The target is the serine/threonine-protein kinase RsbW.

Target sequence: MTTPEQVGTDVDVIEVRTPADVAYVSTLRLTAASLASRCDLTIDDIEDLRLAVDEACALLLPHATVSSPLDARFEVGAGELRVHTSVATSGPADPDRDGFAWTVLGALATAVDVDAGADRLTITVAKKREPQ

Starting nanobody (VHH) sequence: QVQLQESGGGLVQPGGSLRLSCAASGFTPDRYFLSWVRQAPGEGREWVSSILTDNSRTYYADSVKGRFTIARDNVKNTLYLLMDSLKSDDTAVYYCARYGFGSGGDDSWGQGTQVTVSS

Here is the predicted structure of the unmutated complex.
């Protein structure tokens, strides 16, 4: 039980590391679907987030250094799953923000964020249950 | 191989309605994200609405929610956009687009149809 005035939810964190290879994106997709079922999300929301994770990974993989893993951090909350996916990069990466994949992410996810650091690119997608 | 052809654009007064159509041919039976995207003169492309082919789940930009309706006729393989309560800000070329899910993505675009909302 959270304290009455400050925190409305607890967040569980699950981290998964795979090779940065398209062959392992399915592992992250399945993990996202499994964790989303614990977030009181609808079947439609779970499918949207699963697709969003696929596309986020597709945007990351071209920027990964040869030795980089693909890292995923899942934040499991009440009515919301947030997924931070990232790879190591050679200097700041600039994913193609004009590509249609970004339009797809924006339609599927409640929130989409990009953090292009000096040697790491992170894409965050979140799905929050909405009353409609 | 995929061919997308839009029609139904035109000149309409504010408050009016139009129905856009997009005929699709040459696609395989896969899961697609079918979309309407618009571009006003001198601006970037703005996503309007989408529908998933496998479960008919619909998606709308906030700017059109409650005014536009996306629909698909699976028999005719045609995508529609019903636009109501049109405003001058809706003036744009409207494109039909298809996104195939999978490694690398696969998108196809039509030629566009002009919608002009003129006072």
């Amino acid at each position: 039980m959270t304290t009455p005035e400050q925190v409305g939810t607890d967040v569980d964190v699950i981290e998964v590391r795979t090779p940065a290879d398209v062959a392992y994106v399915s592992t992250l997709r399945l993990t996202a679907a499994s964790l989303a079922s614990r977030c009181d999300l609808t079947i439609d929301d779970i499918e949207d987030l699963r697709l969003a994770v696929d596309e986020a990974c597709a945007l990351l993989l071209p920027h990964a250094t040869v030795s980089s893993p693909l890292d995923a951090r899942f934040e499991v909350g009440a009515g919301e799953l947030r997924v931070h996916t990232s790879v190591a990069t050679s200097g700041p990466a600039d994913p193609d923000r004009d590509g249609f994949a970004w339009t797809v992410l924006g339609a599927l996810a409640t929130a989409v964020d990009v953090d292009a650091g000096a040697d790491r690119l992170t894409i965050t997608v979140a799905k929050k249950r909405e009353p409609q | 191989q995929v061919q997308l052809q839009e029609s139904g654009g035109g000149l309409v007064q504010p408050g009016g309605s139009l129905r856009l159509s997009c005929a699709a041919s040459g696609f395989t039976p896969d899961r697609y994200f079918l979309s309407w995207v618009r571009q006003a003169p001198g601006e970037g492309r703005e996503w309007v609405s989408s529908i998933l082919t496998d479960n008919s789940r619909t998606y709308y930009a906030d700017s059109v929610k409650g005014r536009f309706t996306i629909a698909r006729d699976n028999v005719k393989n045609t995508l529609y956009l019903l636009m109501d309560s049109l405003k001058s800000d809706d003036t744009a070329v409207y494109y039909c687009a298809r996104y195939g899910f999978g490694s690398g993505g696969d998108d196809s675009w039509g030629q566009g149809t002009q919608v002009t909302v003129s006072s």

All structures and binding effects described here were computed, and none was measured.

## Design 1: S35F/L52Y

S35F/L52Y, numbered sequentially along the chain, was predicted to be very harmful compared with the starting parent sequence. The binder's Ser35 in CDR1 had grazed target Phe100, while its Leu52 in CDR2 lay just within reach of target Asp48 and Leu51. With both replaced, the nanobody could not be placed reliably. One or both rings may have been too bulky.

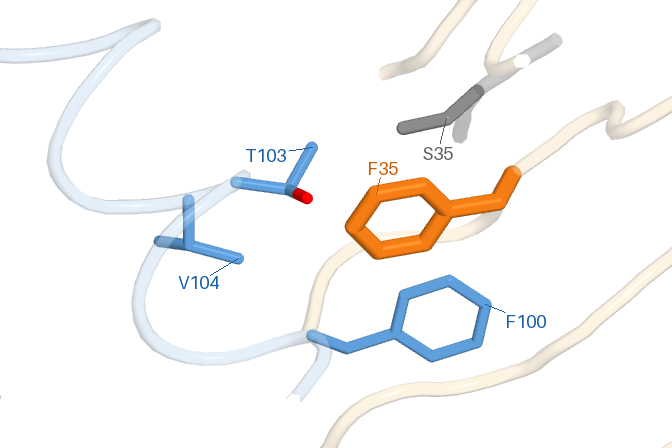
S35F near target Phe100, Thr103 and Val104, with the old side chain in gray, the new one in orange and target residues in blue. Dashes in these pictures mark polar contacts in a single prediction; the text goes by what most predictions agree on, which may be fewer bonds.

## Design 2: Y59R/Y99V

Y59R/Y99V was predicted to do severe harm. In the parent sequence, CDR2's Tyr59 hydrogen-bonded to target Asp48 and rested against Ala107 and Leu108. CDR3's Tyr99 hydrogen-bonded to target Glu55 and covered Phe100, Ala101 and Val104. Each tyrosine thus joined an acidic residue to a hydrophobic patch, and without the pair no convincing complex emerged.

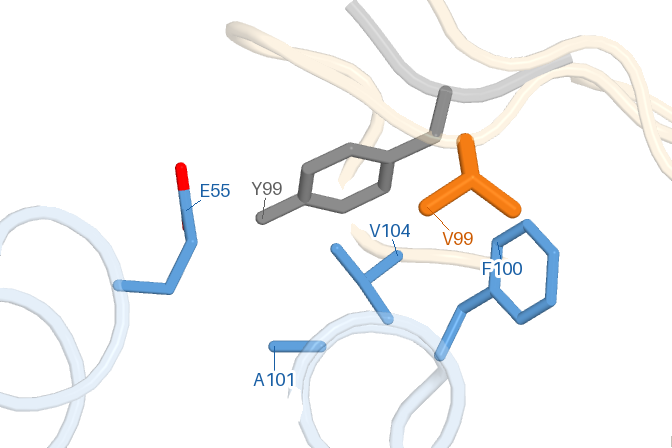
Y99V overlaid on the parent pose, with target Glu55, Phe100, Ala101 and Val104.

## Design 3: Y59L/G102Y

For Y59L/G102Y, the predicted effect was very harmful. Leucine lacked the ring and hydroxyl that binder Tyr59 had presented to target Asp48. In CDR3, Gly102 had only brushed target Glu55, and a tyrosine there may have crowded or reshaped the loop. Either mutation could have been responsible.

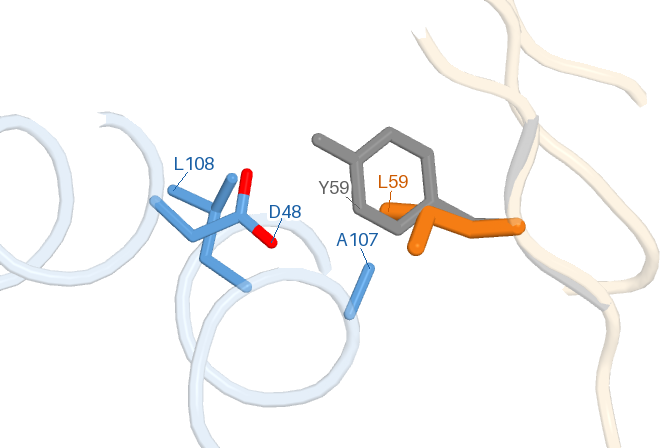
Y59L overlaid on the parent pose, beside target Asp48, Ala107 and Leu108.

## Design 4: R31Y/R57Y

Replacing two arginines through R31Y/R57Y was predicted to be highly harmful. The two had quite different surroundings. Arg31 in CDR1 touched target Leu51 but sat near the like charge of target Arg50. Arg57 in CDR2 formed salt bridges with target Asp44, Asp45 and Asp48, despite the nearby Lys127. Losing those bridges seemed the likelier cause, though this design did not separate the mutations.

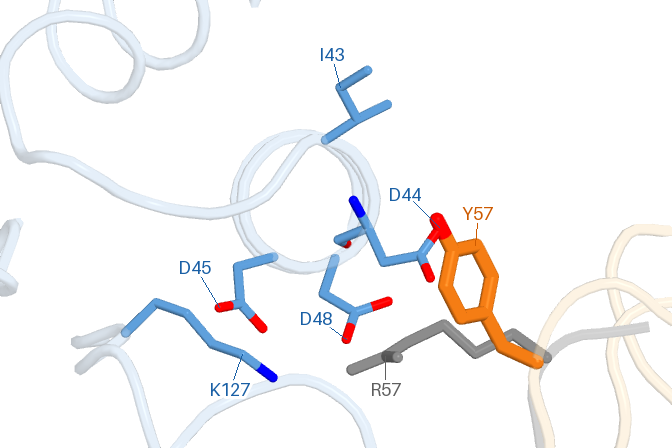
R57Y overlaid on the parent pose, among target Asp44, Asp45, Asp48 and Lys127.

## Design 5: Y99I

Y99I alone was predicted to be very harmful, leaving no dependable binding arrangement. Isoleucine kept this CDR3 position hydrophobic, but its short, branched side chain could not hydrogen-bond to target Glu55. The site apparently needed tyrosine's hydroxyl, its broad ring against target Phe100, Ala101 and Val104, or both.

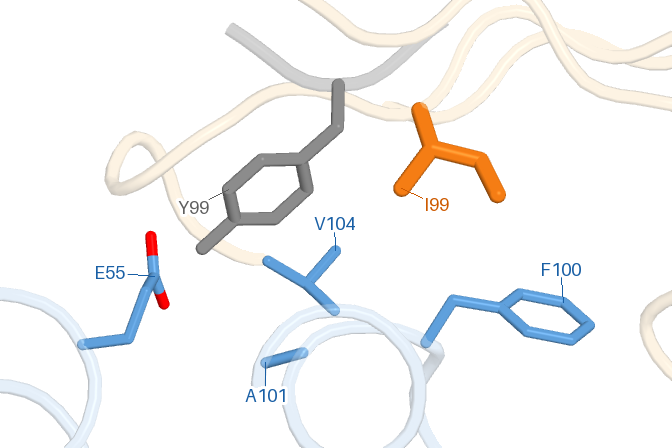
Y99I with target Glu55, Phe100, Ala101 and Val104.

## Design 6: R57H

The single mutation R57H had a large, harmful predicted effect. Histidine is shorter than arginine and mostly uncharged at neutral pH, so it was a poor substitute in the salt bridges to target Asp44, Asp45 and Asp48. This suggested that the acidic patch favored a positive charge on a long side chain.

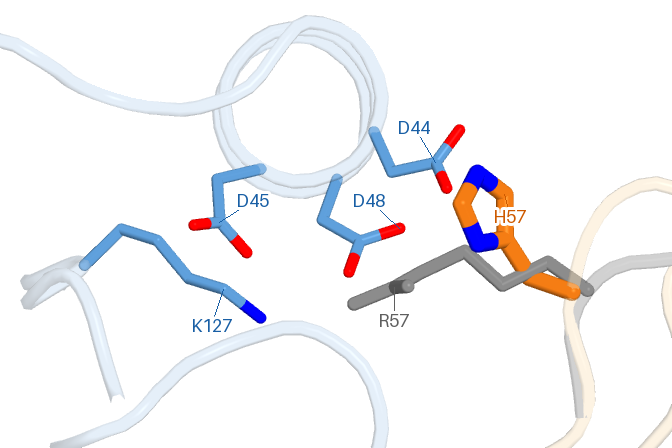
R57H overlaid on the parent pose, near target Asp44, Asp45, Asp48 and Lys127.

## Design 7: Y99A/F101L

Together, Y99A/F101L were predicted to be severely harmful. Alanine removed the ring and hydroxyl of binder Tyr99, while leucine replaced a CDR3 ring that had leaned on target Leu51 and Val104. Given the result for Y99I, the missing tyrosine was probably enough to explain why the nanobody found no clear position.

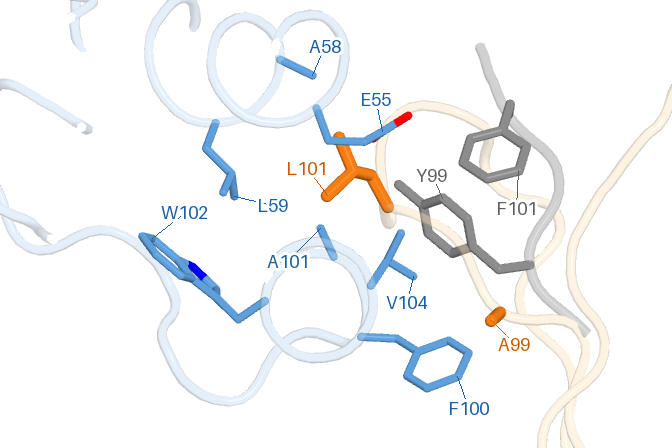
Y99A/F101L overlaid on the parent pose, with target residues including Glu55, Phe100 and Val104.

## Design 8: R31N/D107I

R31N/D107I was predicted to be helpful, and this design became the parent sequence. Binder Asn31 made no lasting target contact, giving up the packing against target Leu51 but removing a positive charge from beside Arg50. In CDR3, Ile107 lay against target Phe100 as the aspartate had, now offering the ring a nonpolar partner. Binder Ala97 meanwhile lost its contact with that ring. Less repulsion, a better hydrophobic match or both could explain the gain.

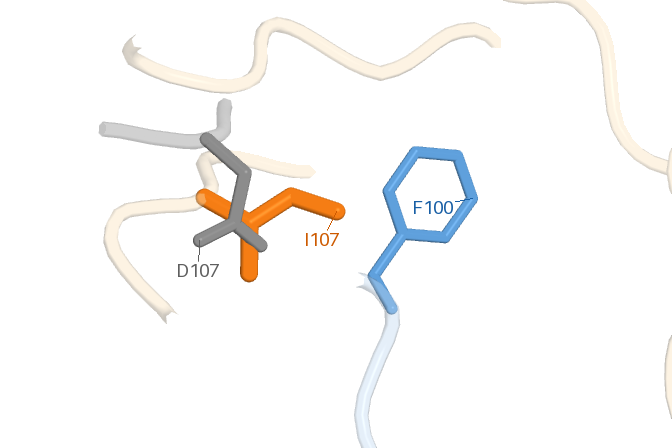
D107I beside target Phe100.

## Design 9: F101L

On the new parent sequence, F101L was predicted to be helpful and was carried forward. Binder Phe101 had pressed against target Leu51, Glu55, Val104 and Leu108, whereas leucine only skimmed Leu51, Glu55 and Val104. These lighter contacts did not explain the improvement. The result did add to the suspicion that Y99A caused the damage in design 7.

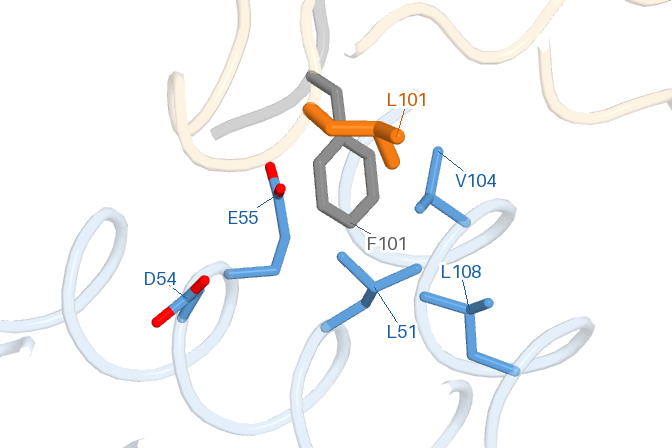
F101L among target Leu51, Asp54, Glu55, Val104 and Leu108.

## Design 10: L52V/S56G

The CDR2 pair L52V/S56G was predicted to be harmless but brought no gain, so the parent sequence stayed. Binder Leu52 had been resting against target Leu51, which the shorter valine only just reached. Position 56 had no stable target contact as serine or glycine. Close packing at position 52 therefore seemed dispensable.

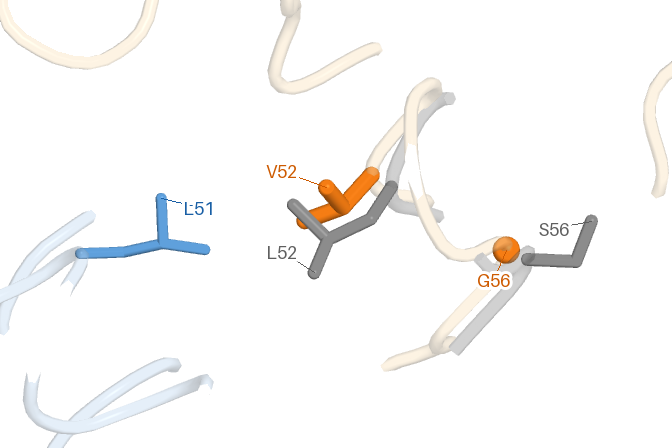
L52V/S56G with target Leu51.

## Design 11: L52I/G100L

L52I/G100L had a helpful predicted effect, and both mutations joined the parent sequence. Binder Ile52 exchanged leucine's packing against target Leu51 for light touches on Leu51 and Leu108. Binder Leu100, in CDR3, grazed target Glu55 much as glycine had. Elsewhere, target Phe100 gained a contact with binder Phe33 and lost one with Ser35. A small shift in fit or a less flexible CDR3 might have contributed, but neither mutation could be credited alone.

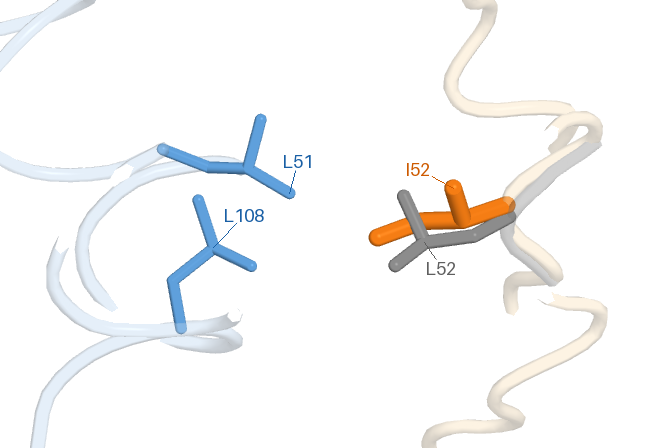
L52I near target Leu51 and Leu108.

## Design 12: F33R/Y99P

F33R/Y99P was predicted to be very harmful and yielded no trustworthy complex. Phe33 in CDR1 had covered target Phe100, Val104 and Ala107, a hydrophobic surface ill suited to arginine's charge. Proline at binder position 99 removed the side chain that bonded to target Glu55 and may also have distorted CDR3. Because losing Tyr99 had already been costly on its own, the share due to F33R remained unknown.

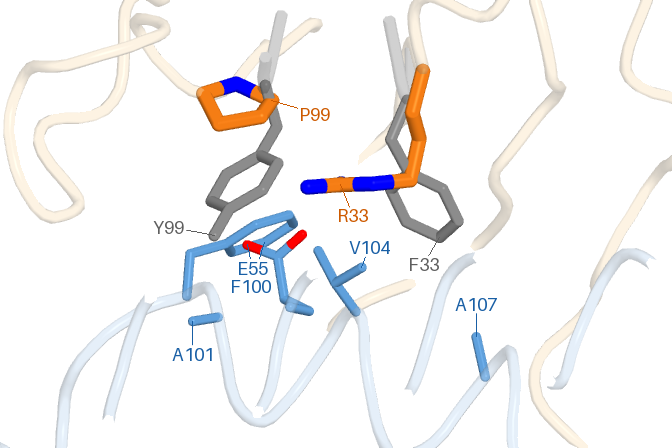
F33R/Y99P overlaid on the parent pose, with target Glu55, Phe100, Ala101, Val104 and Ala107.

## Design 13: Y59F

Removing a hydroxyl with Y59F was predicted to be harmless, with no advantage over the parent sequence, which kept tyrosine. Binder Phe59 lost the hydrogen bond to target Asp48 and the contact with Leu108, but still lay against Asp48 and Ala107. Binder Ser35 also regained its contact with target Phe100. The ring appeared to matter more than the hydroxyl, although the nonaromatic replacements were only tested alongside other mutations.

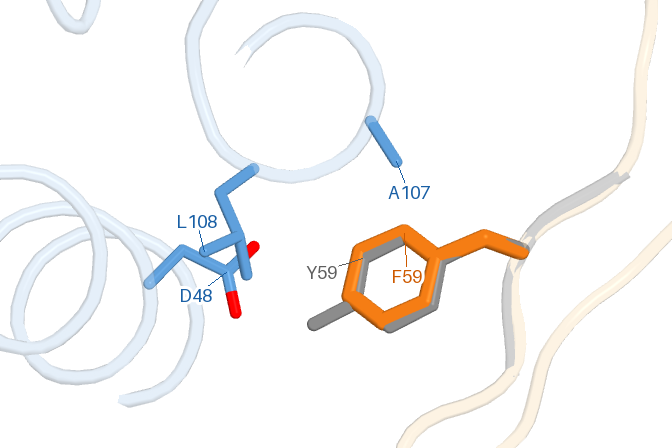
Y59F beside target Asp48, Ala107 and Leu108.

## Design 14: P29L/S56G

P29L/S56G was neutral in the prediction and was not kept. Neither position 29 in CDR1 nor position 56 in CDR2 engaged the target consistently, before or after mutation, which probably explained the tolerance. Binder Ser35 again came against target Phe100, without evident benefit.

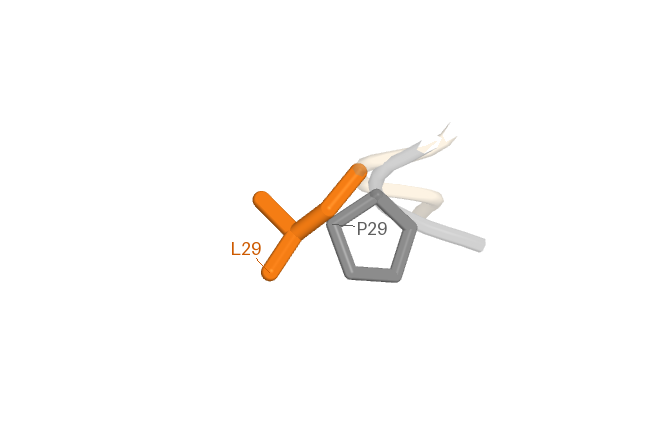
P29L, with no target residue close enough to be drawn.

## Design 15: D30G/S56G

The glycine mutations D30G/S56G were predicted to be harmless, performing about as well as the parent sequence, which was retained. Binder Asp30 in CDR1 and Ser56 in CDR2 had no persistent target contacts to lose, and the glycines added none.

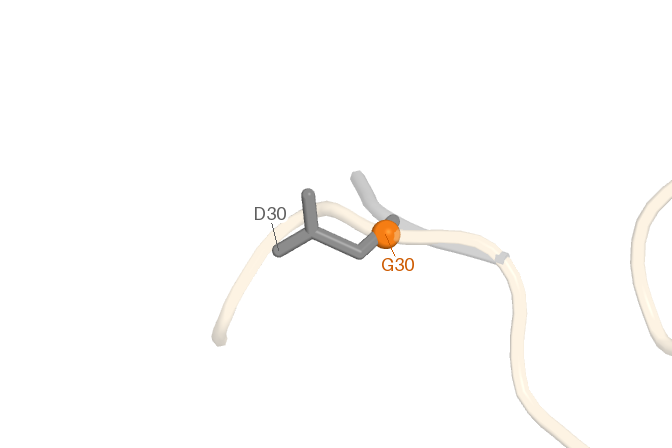
D30G, with no target residue near enough to appear.

## The best design and what the target favors

Design 11 was the best overall. It carried R31N/L52I/G100L/F101L/D107I, had a confidently modelled interface and was predicted to be far better than the start.

Final sequence: QVQLQESGGGLVQPGGSLRLSCAASGFTPDNYFLSWVRQAPGEGREWVSSIITDNSRTYYADSVKGRFTIARDNVKNTLYLLMDSLKSDDTAVYYCARYLLGSGGDISWGQGTQVTVSS

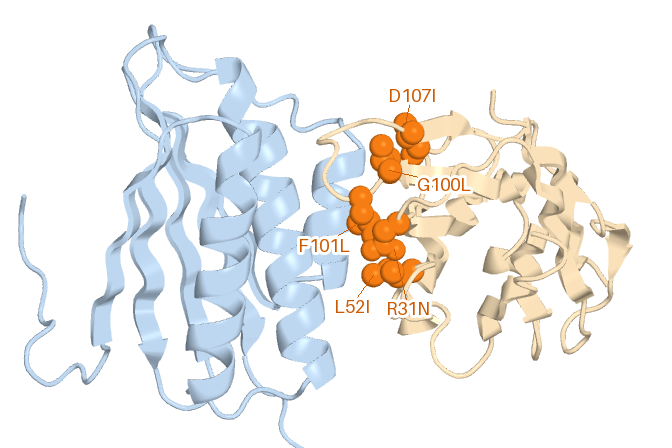
The final complex, with the target in pale blue, the binder in pale orange and side chains that differ from the start as orange spheres.

The predictions favored a binder that covered a hydrophobic helical surface and complemented the acidic residues beside it. Target Phe100 was surrounded by the binder's Phe33, Val37, Tyr99, Ile107 and Trp109, while framework Trp47 lay against target Thr103 and Ala107. Aromatic and other nonpolar side chains suited this region.

On the acidic side, the predictions favored a long, positive side chain at binder position 57, where arginine bridged to target Asp44 and Asp48. They also favored tyrosine at position 99, which hydrogen-bonded to target Glu55, as did the backbones of binder Gly102 and Gly104. Either tyrosine or phenylalanine served at position 59, and leucine was preferred to phenylalanine at 101. Positions 29, 30 and 56 tolerated the changes tried.

The clearest things to avoid were losing the binder's Arg57 or Tyr99. Paired mutations gave weaker grounds for avoiding large rings at binder positions 35, 52 and 102, positive charge at 31 or 33, and negative charge at 107.